# Design review: a nanobody against a DUF1488 domain-containing protein

The target was a DUF1488 domain-containing protein from Segnochrobactrum spirostomi.

Target sequence: MTLAFPNPSRSLDKMRNAVRFTGYDGMFEVPFLVDVRALVKSPVELRMSDSLETACLDTFDSMRNVIYAAAAKAYQNGRSAPYILTAADIR

Starting nanobody, numbered sequentially along the chain: QVQLQESGGGLVQAGGSLRLSCAASGNTDILFIMGWYRQAPGKEREFVAAITVKGNTFYADSVKGRFTISRDNAKNTVYLQMNSLKPEDTAVYYCASLNEDYWGQGTQVTVSS

Structure prediction before any mutation:
Amino acid sequence: MTLAFPNPSRSLDKMRNAVRFTGYDGMFEVPFLVDVRALVKSPVELRMSDSLETACLDTFDSMRNVIYAAAAKAYQNGRSAPYILTAADIR
Amino acid sequence: QVQLQESGGGLVQAGGSLRLSCAASGNTDILFIMGWYRQAPGKEREFVAAITVKGNTFYADSVKGRFTISRDNAKNTVYLQMNSLKPEDTAVYYCASLNEDYWGQGTQVTVSS
């Protein structure tokens, strides 16, 4: 199984406090989340500001290779949907 | 391994200015969000300012308009320009990585009336 990430889009999911992105196993879409705390370890006040989205997405974009590698590892090793990546997964 | 070292703290009169520096050494390629926190005696550590590797900046409401964060990626250094200082800004200021768990030792800023 080879997981690919041809769609570079990502968005902040405020309800789940995570950034959404999508991988593909062939034609099958695999949704992923990466916890905001894996991207920004700031105090609560930053997480509640209008600036949270920009900080999270800037960090996501800077860490794409690491995030995609962690997603592929979670998909192959623990195959439990939903795939929610934590700070420990990102390394 | 990353080491963060603050400098530029000191004693200043209210209304004055200070510029803090945070020099990073070691494996600095992983420092995507850098920032400053402060802790006054008897208070919890609070967020002050942050800057991303793309240059986007964030500030606590208490310092907006008075403090400016910047970074020099070539020198692996983050700066905090503090203007219009108030006695309430008195604290130990810490440089930190917001996307990793690295902290400096802190530098004292004391603002006298």
């Amino acid at each position: 199984m080879t997981l690919a990430f041809p769609n570079p889009s990502r968005s902040l999911d405020k309800m789940r406090n995570a950034v959404r992105f999508t991988g593909y196993d062939g034609m099958f879409e695999v949704p992923f989340l990466v916890d905001v705390r894996a991207l920004v370890k700031s105090p609560v006040e930053l997480r509640m500001s209008d600036s949270l989205e920009t900080a999270c997405l800037d960090t996501f974009d800077s860490m794409r290779n690491v995030i995609y590698a962690a997603a592929a590892k979670a998909y192959q090793n623990g195959r439990s949907a939903p795939y929610i990546l934590t700070a420990a997964d990102i390394r | 391994q990353v080491q963060l070292q603050e400098s530029g703290g000191g004693l200043v009169q209210a209304g004055g200015s200070l510029r803090l520096s945070c020099a990073a050494s070691g494996n600095t390629d992983i420092l995507f969000i850098m920032g400053w926190y402060r802790q006054a005696p008897g208070k919890e550590r609070e967020f002050v300012a942050a800057i991303t590797v793309k240059g986007n900046t964030f500030y606590a409401d208490s310092v907006k308009g008075r403090f400016t964060i910047s970074r020099d990626n070539a020198k692996n250094t983050v700066y905090l320009q503090m203007n219009s200082l108030k006695p309430e800004d008195t604290a130990v200021y810490y440089c930190a990585s917001l996307n990793e768990d690295y902290w400096g030792q802190g530098t004292q800023v004391t603002v006298s009336s």

All structures, and all judgments of whether a mutation helped, hurt or left binding alone, came from computation rather than measurement.

## Step 1: F32->P and N99->Y

With F32->P in CDR1 and N99->Y in CDR3, the nanobody was predicted to bind far more tightly. The starting design had no reliable placement on the target. Now P32 rested against target T59 and M63, while Y99 lay against those same residues and L39. Both rings plausibly suited this largely nonpolar helical patch, although their contributions could not be separated. The double mutant became the parent sequence.

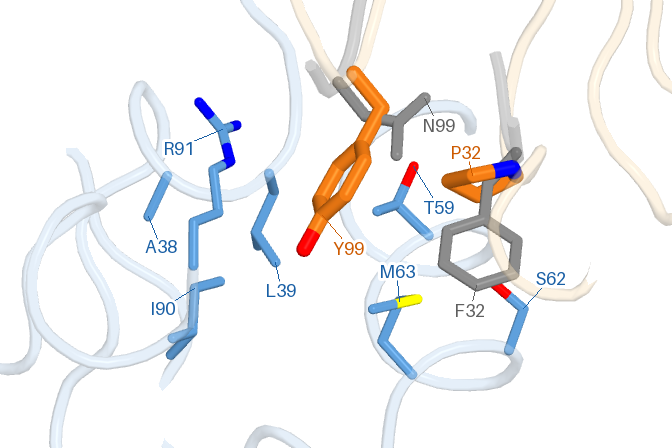
F32->P and N99->Y near target L39, T59 and M63, with old side chains in gray, new ones in orange and target residues in blue. Dashes in these pictures mark polar contacts in a single prediction; the discussion ignores those that don't recur across predictions.

## Step 2: N56->S and Y99->N

Pairing N56->S in CDR2 with the reversion Y99->N weakened predicted binding. S56 kept the hydrogen bond to target D58 but no longer reached target T54. N99 traded the tyrosine's nonpolar contacts for a hydrogen bond to the backbone of target L39, probably a poor exchange. Binder K54 also lost its salt bridge to target D58. Neither mutation was kept.

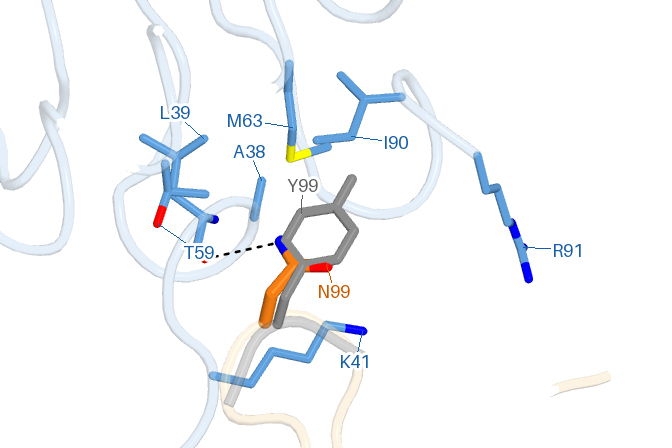
Y99->N beside target L39, T59 and M63.

## Step 3: V53->E

V53->E in CDR2 made the nanobody much less likely to bind, by the model. The valine had only grazed target D58 and S62, yet the variant could not be placed with confidence. A new negative charge near D58 may have been unfavorable in this parent sequence, but such slight contacts explained little. Valine stayed.

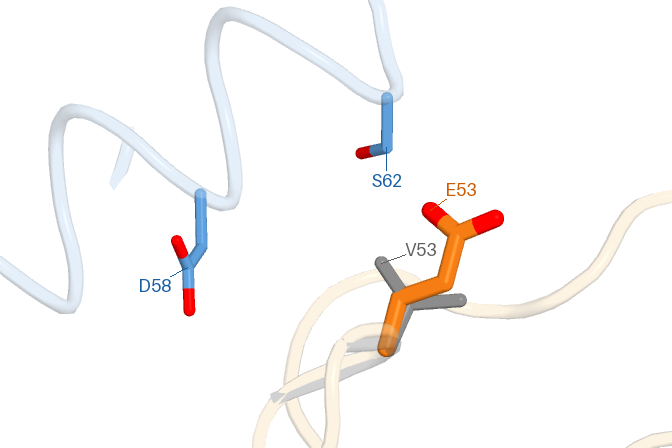
V53->E overlaid on the parent sequence's pose, near target D58 and S62.

## Step 4: K54->Y and N56->S

Predicted binding fell sharply with the CDR2 mutations K54->Y and N56->S, and no credible complex emerged. Binder K54 had formed salt bridges with target D58 and D61, despite lying near the positive R10 of the target. Tyrosine could not replace that charge pairing, a likely cost, though the shortening of N56 may also have mattered. The pair was discarded.

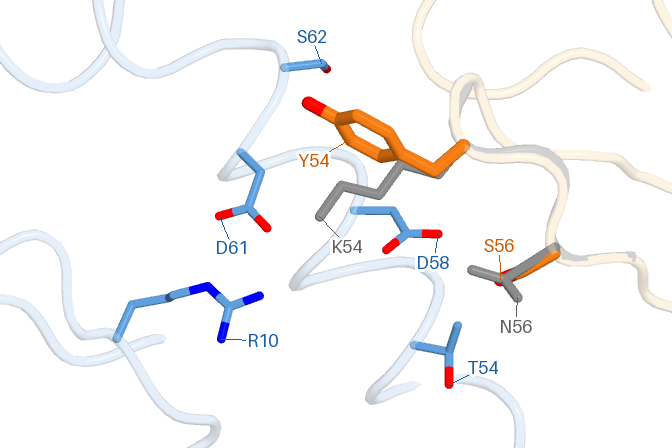
K54->Y and N56->S overlaid on the parent sequence's pose, near target R10, T54, D58 and D61.

## Step 5: F58->Y

The nanobody carrying F58->Y in CDR2 was predicted to bind far more weakly and had no dependable pose. Binder F58 had nestled against target L46, S51, T54 and A55. Tyrosine adds only a hydroxyl, so the site may have lacked the room or the hydrogen-bond partner that this group needs. Phenylalanine was retained.

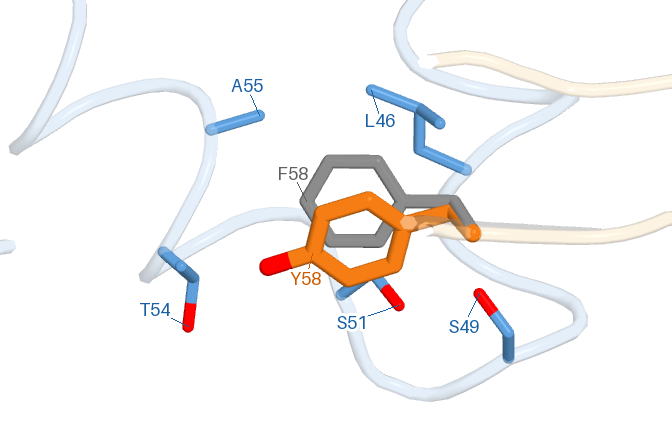
F58->Y overlaid on the parent sequence's pose, near target L46, S51, T54 and A55.

## Step 6: V53->A and Y99->M

Together, V53->A and Y99->M lowered the modelled likelihood of binding. A53 just brushed target S62. M99 still met target L39 and M63 and made a backbone hydrogen bond with target R91, but lost contact with target T59. A flexible chain may have covered the patch less well than a flat ring, though the alanine could have shared the blame. The parent sequence was unchanged.

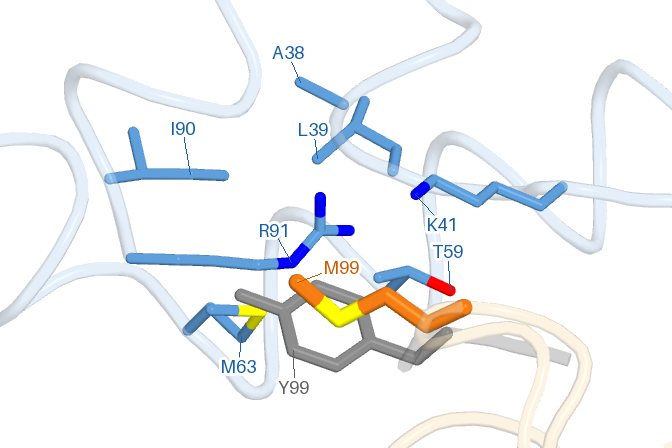
Y99->M among target L39, T59, M63 and R91.

## Step 7: D29->S and S97->G

D29->S in CDR1 and S97->G in CDR3 gave a nanobody predicted to bind more tightly. Neither original residue had touched the target consistently. S29 now made glancing contact with target M63, and G97 formed a backbone hydrogen bond with target K41. Glycine may have let CDR3 settle against that target loop, and removing the aspartate may have eased the approach to an acidic surface. Neither was tested alone, and both entered the parent sequence.

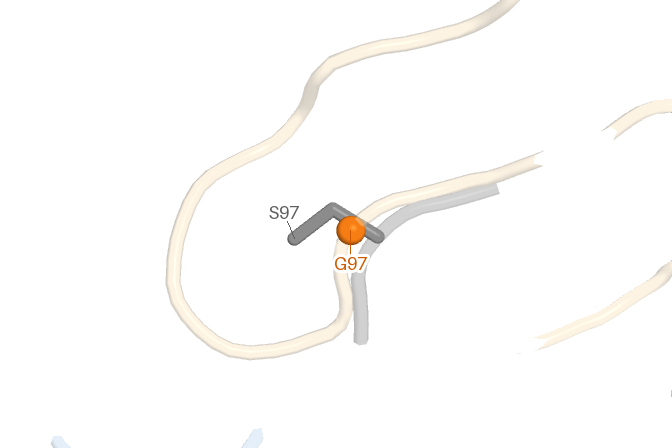
S97->G, with no target residue near enough to be drawn.

## Step 8: V53->E

On the updated parent sequence, V53->E was predicted to tighten binding. Where valine had skimmed target S62, glutamate formed a hydrogen bond with its partner, while binder F58 lost contact with target L46. The same mutation had been very damaging in step 3, and only positions 29 and 97 differed between the two backgrounds. Those mutations may have positioned the nanobody so that the glutamate could be accommodated. E53 was carried forward.

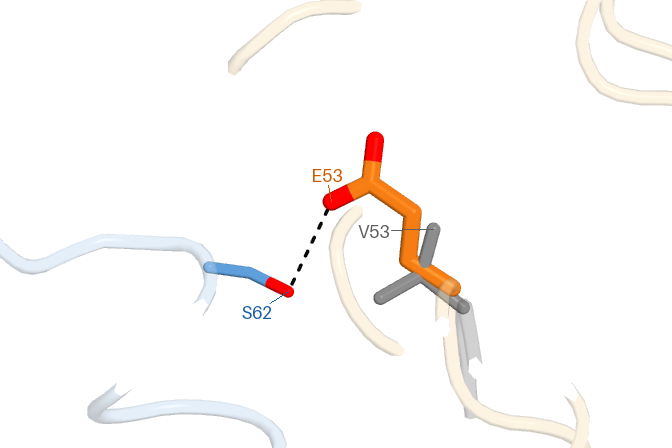
V53->E next to target S62.

## Step 9: N56->D and Y99->L

By the model, binding became far less likely with N56->D and Y99->L, and the placement was uncertain. N56 had hydrogen-bonded to target D58, which an aspartate would tend to repel. Y99 by now spanned target L39, T59, M63 and I90 and made a backbone hydrogen bond with target R91, a reach that leucine might not match. Either mutation could have been responsible, and both were dropped.

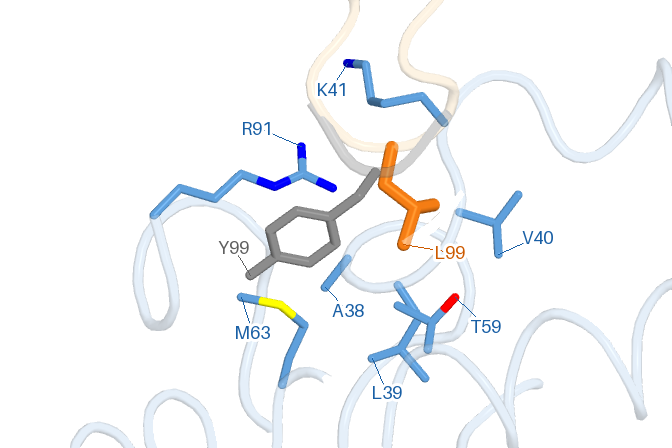
Y99->L overlaid on the parent sequence's pose, near target L39, T59, M63 and R91.

## Step 10: P32->E and Y99->L

Combining P32->E with Y99->L led to much weaker predicted binding. Both original rings had leaned on target T59 and M63, and without them no trustworthy pose was found. A charged glutamate seemed ill-suited to that patch, but the accompanying leucine prevented a verdict on either. The parent sequence stood.

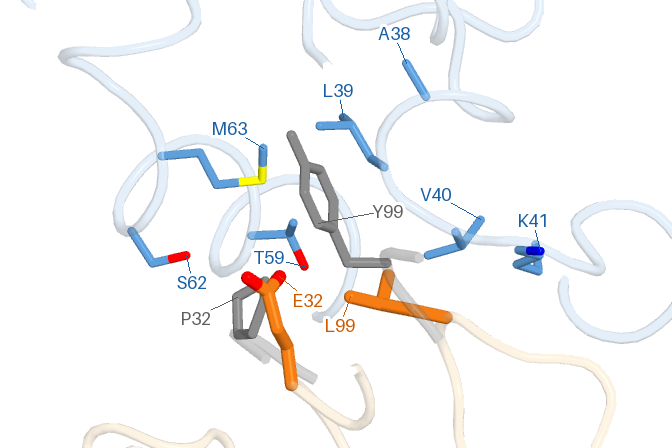
P32->E and Y99->L near target L39, T59, S62 and M63.

## Step 11: P32->Y

P32->Y alone left the nanobody far less likely to bind in the model, with no settled position on the target. Proline had fitted compactly against target T59 and M63. Tyrosine may have been too bulky there, or CDR1 may have needed proline's backbone constraint. The mutation was rejected.

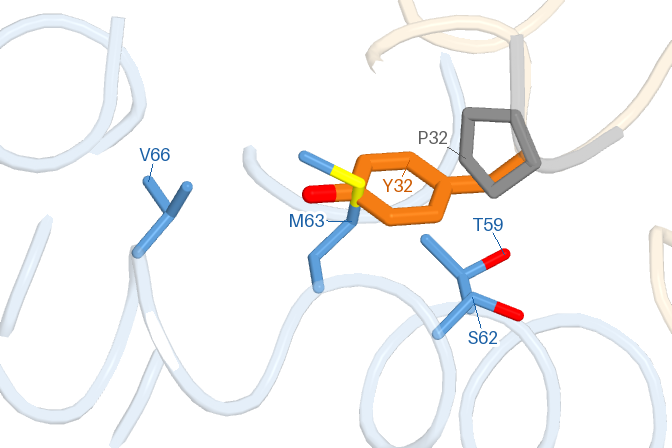
P32->Y overlaid on the parent sequence's pose, near target T59, S62, M63 and V66.

## Step 12: P32->Y and Y99->N

A large drop in predicted binding followed P32->Y with Y99->N, and again the pose was unreliable. Both residues covering target T59 and M63 had been replaced. Removing the tyrosine at 99 evidently did not rescue one at 32, suggesting that crowding between tyrosines was not the whole problem in step 11. Neither mutation was adopted.

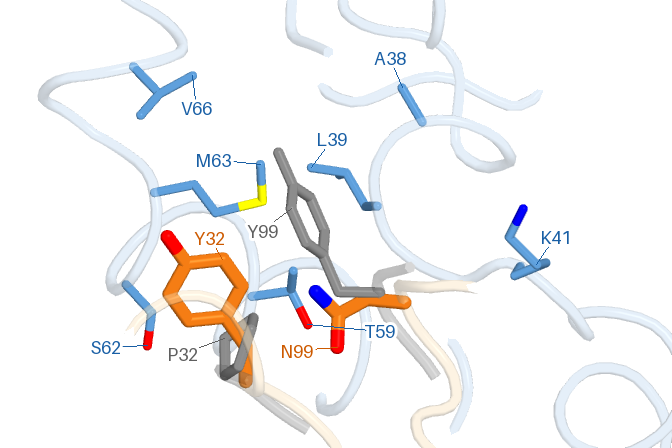
P32->Y and Y99->N near target L39, T59, M63 and V66.

## Step 13: N56->S and Y99->F

With N56->S and Y99->F, the nanobody was predicted to bind about as tightly as before. F99 preserved the contacts with target L39, T59, M63 and I90, though not the hydrogen bond with target R91. S56 still bonded to target D58 but left target T54. Elsewhere, binder F58 regained target L46, and binder K54 lay less closely against target D61. The ring at 99 therefore appeared to matter more than its hydroxyl. With no clear gain, the parent sequence remained in place.

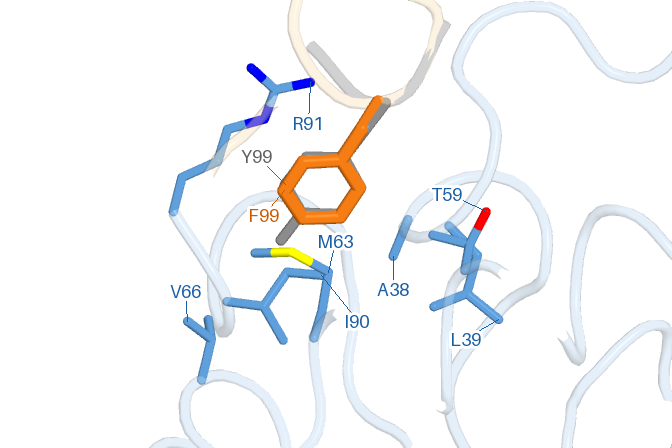
Y99->F among target L39, T59, M63, I90 and R91.

## Step 14: Y99->N

On its own, Y99->N was predicted to make binding much weaker. The small polar side chain only skirted the target's A38 to K41 stretch, T59 and M63, where tyrosine had made firm contact with L39, T59 and M63. Binder Y37 also lost target E45, and binder E100 lost target R91, although binder F58 recovered target L46. These wider shifts suggested that the aromatic ring helped seat the whole nanobody. Tyrosine was kept.

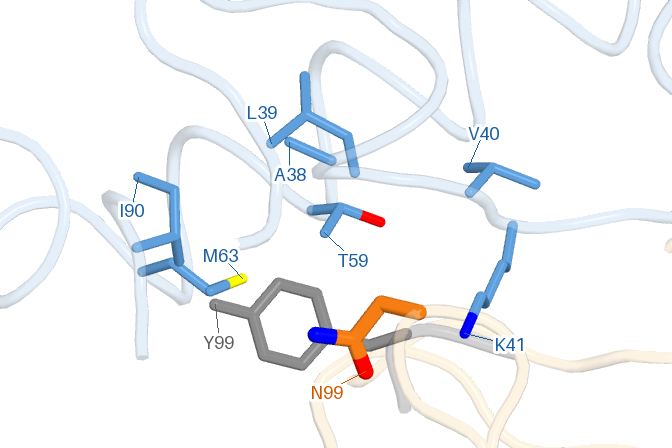
Y99->N near target A38, L39, V40, K41, T59 and M63.

## Step 15: P32->V

The model rated the P32->V variant far less likely to bind and gave it no convincing pose. Valine is nonpolar and close to proline in size, so it might have served against target T59 and M63. Its failure, alongside that of tyrosine, pointed to proline's ring shape or backbone constraint as the important feature. Proline remained.

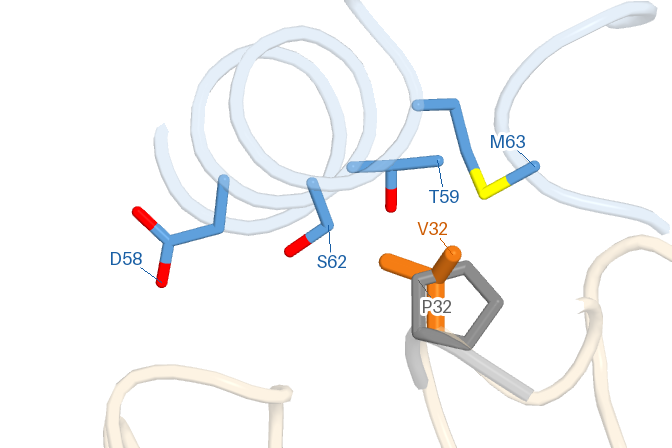
P32->V overlaid on the parent sequence's pose, near target T59, S62 and M63.

## Step 16: L98->R

L98->R in CDR3 greatly weakened predicted binding and left the complex poorly defined. Leucine had rested on target V40 while its backbone hydrogen-bonded to the backbone of target K41. Arginine probably suited the valine poorly, and its charge near the lysine may have disturbed that pairing. The mutation was set aside.

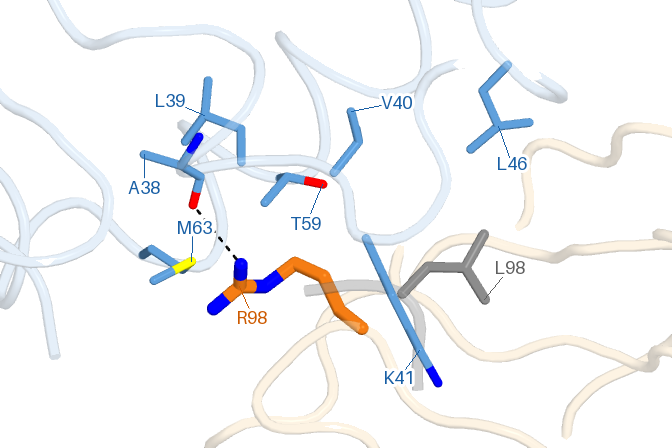
L98->R near target L39, V40, K41 and L46.

## Step 17: E53->T and N56->R

The nanobody with E53->T and N56->R was much less likely to bind, according to the model, and could not be positioned reliably. Threonine may have been too short to keep the hydrogen bond to target S62. Arginine could in principle pair with target D58, but may have been too large for the spot beside target T54. The effects were not separated, and neither mutation was retained.

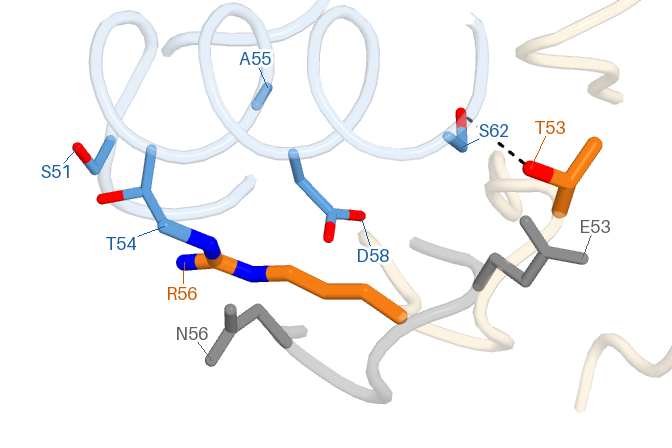
E53->T and N56->R near target T54, D58 and S62.

## The best design

The best design was the parent sequence from step 8, carrying D29->S, F32->P, V53->E, S97->G and N99->Y. It was predicted to bind far more tightly than the start, with moderate confidence in the interface.

Final sequence: QVQLQESGGGLVQAGGSLRLSCAASGNTSILPIMGWYRQAPGKEREFVAAITEKGNTFYADSVKGRFTISRDNAKNTVYLQMNSLKPEDTAVYYCAGLYEDYWGQGTQVTVSS

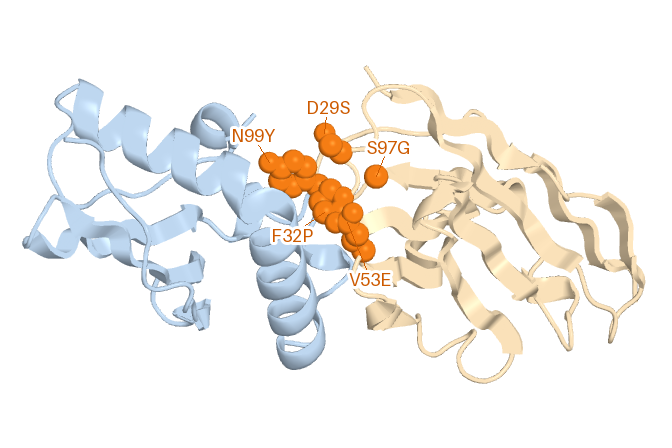
The whole final complex, with the target in pale blue, the nanobody in pale orange and side chains that differ from the start as orange spheres.

## What the predictions favored

The predictions favored covering the target patch of L39, T59, M63 and I90 with an aromatic ring at binder position 99, either tyrosine or apparently phenylalanine, supported by proline at 32. Beside them, nonpolar L98 met target V40 and paired with the backbone of target K41.

Along the target helix bearing D58, D61 and S62, the favored CDR2 offered positive K54 to the acids, a small neutral hydrogen-bonding residue at 56, and F58 against target S51, T54 and A55. Glutamate at 53 helped only once S29 and G97 were present, although neither of those held a steady contact in the final model. Binder Y37, F47, T52, E100 and D101 also touched the target but were never varied.

The predictions argued most directly against replacing P32, adding a hydroxyl to F58, placing arginine at 98 or shrinking 99 to asparagine. Losing the charge at 54, putting a charge at 56 and using leucine or methionine at 99 also looked unfavorable, but each was seen only alongside another mutation.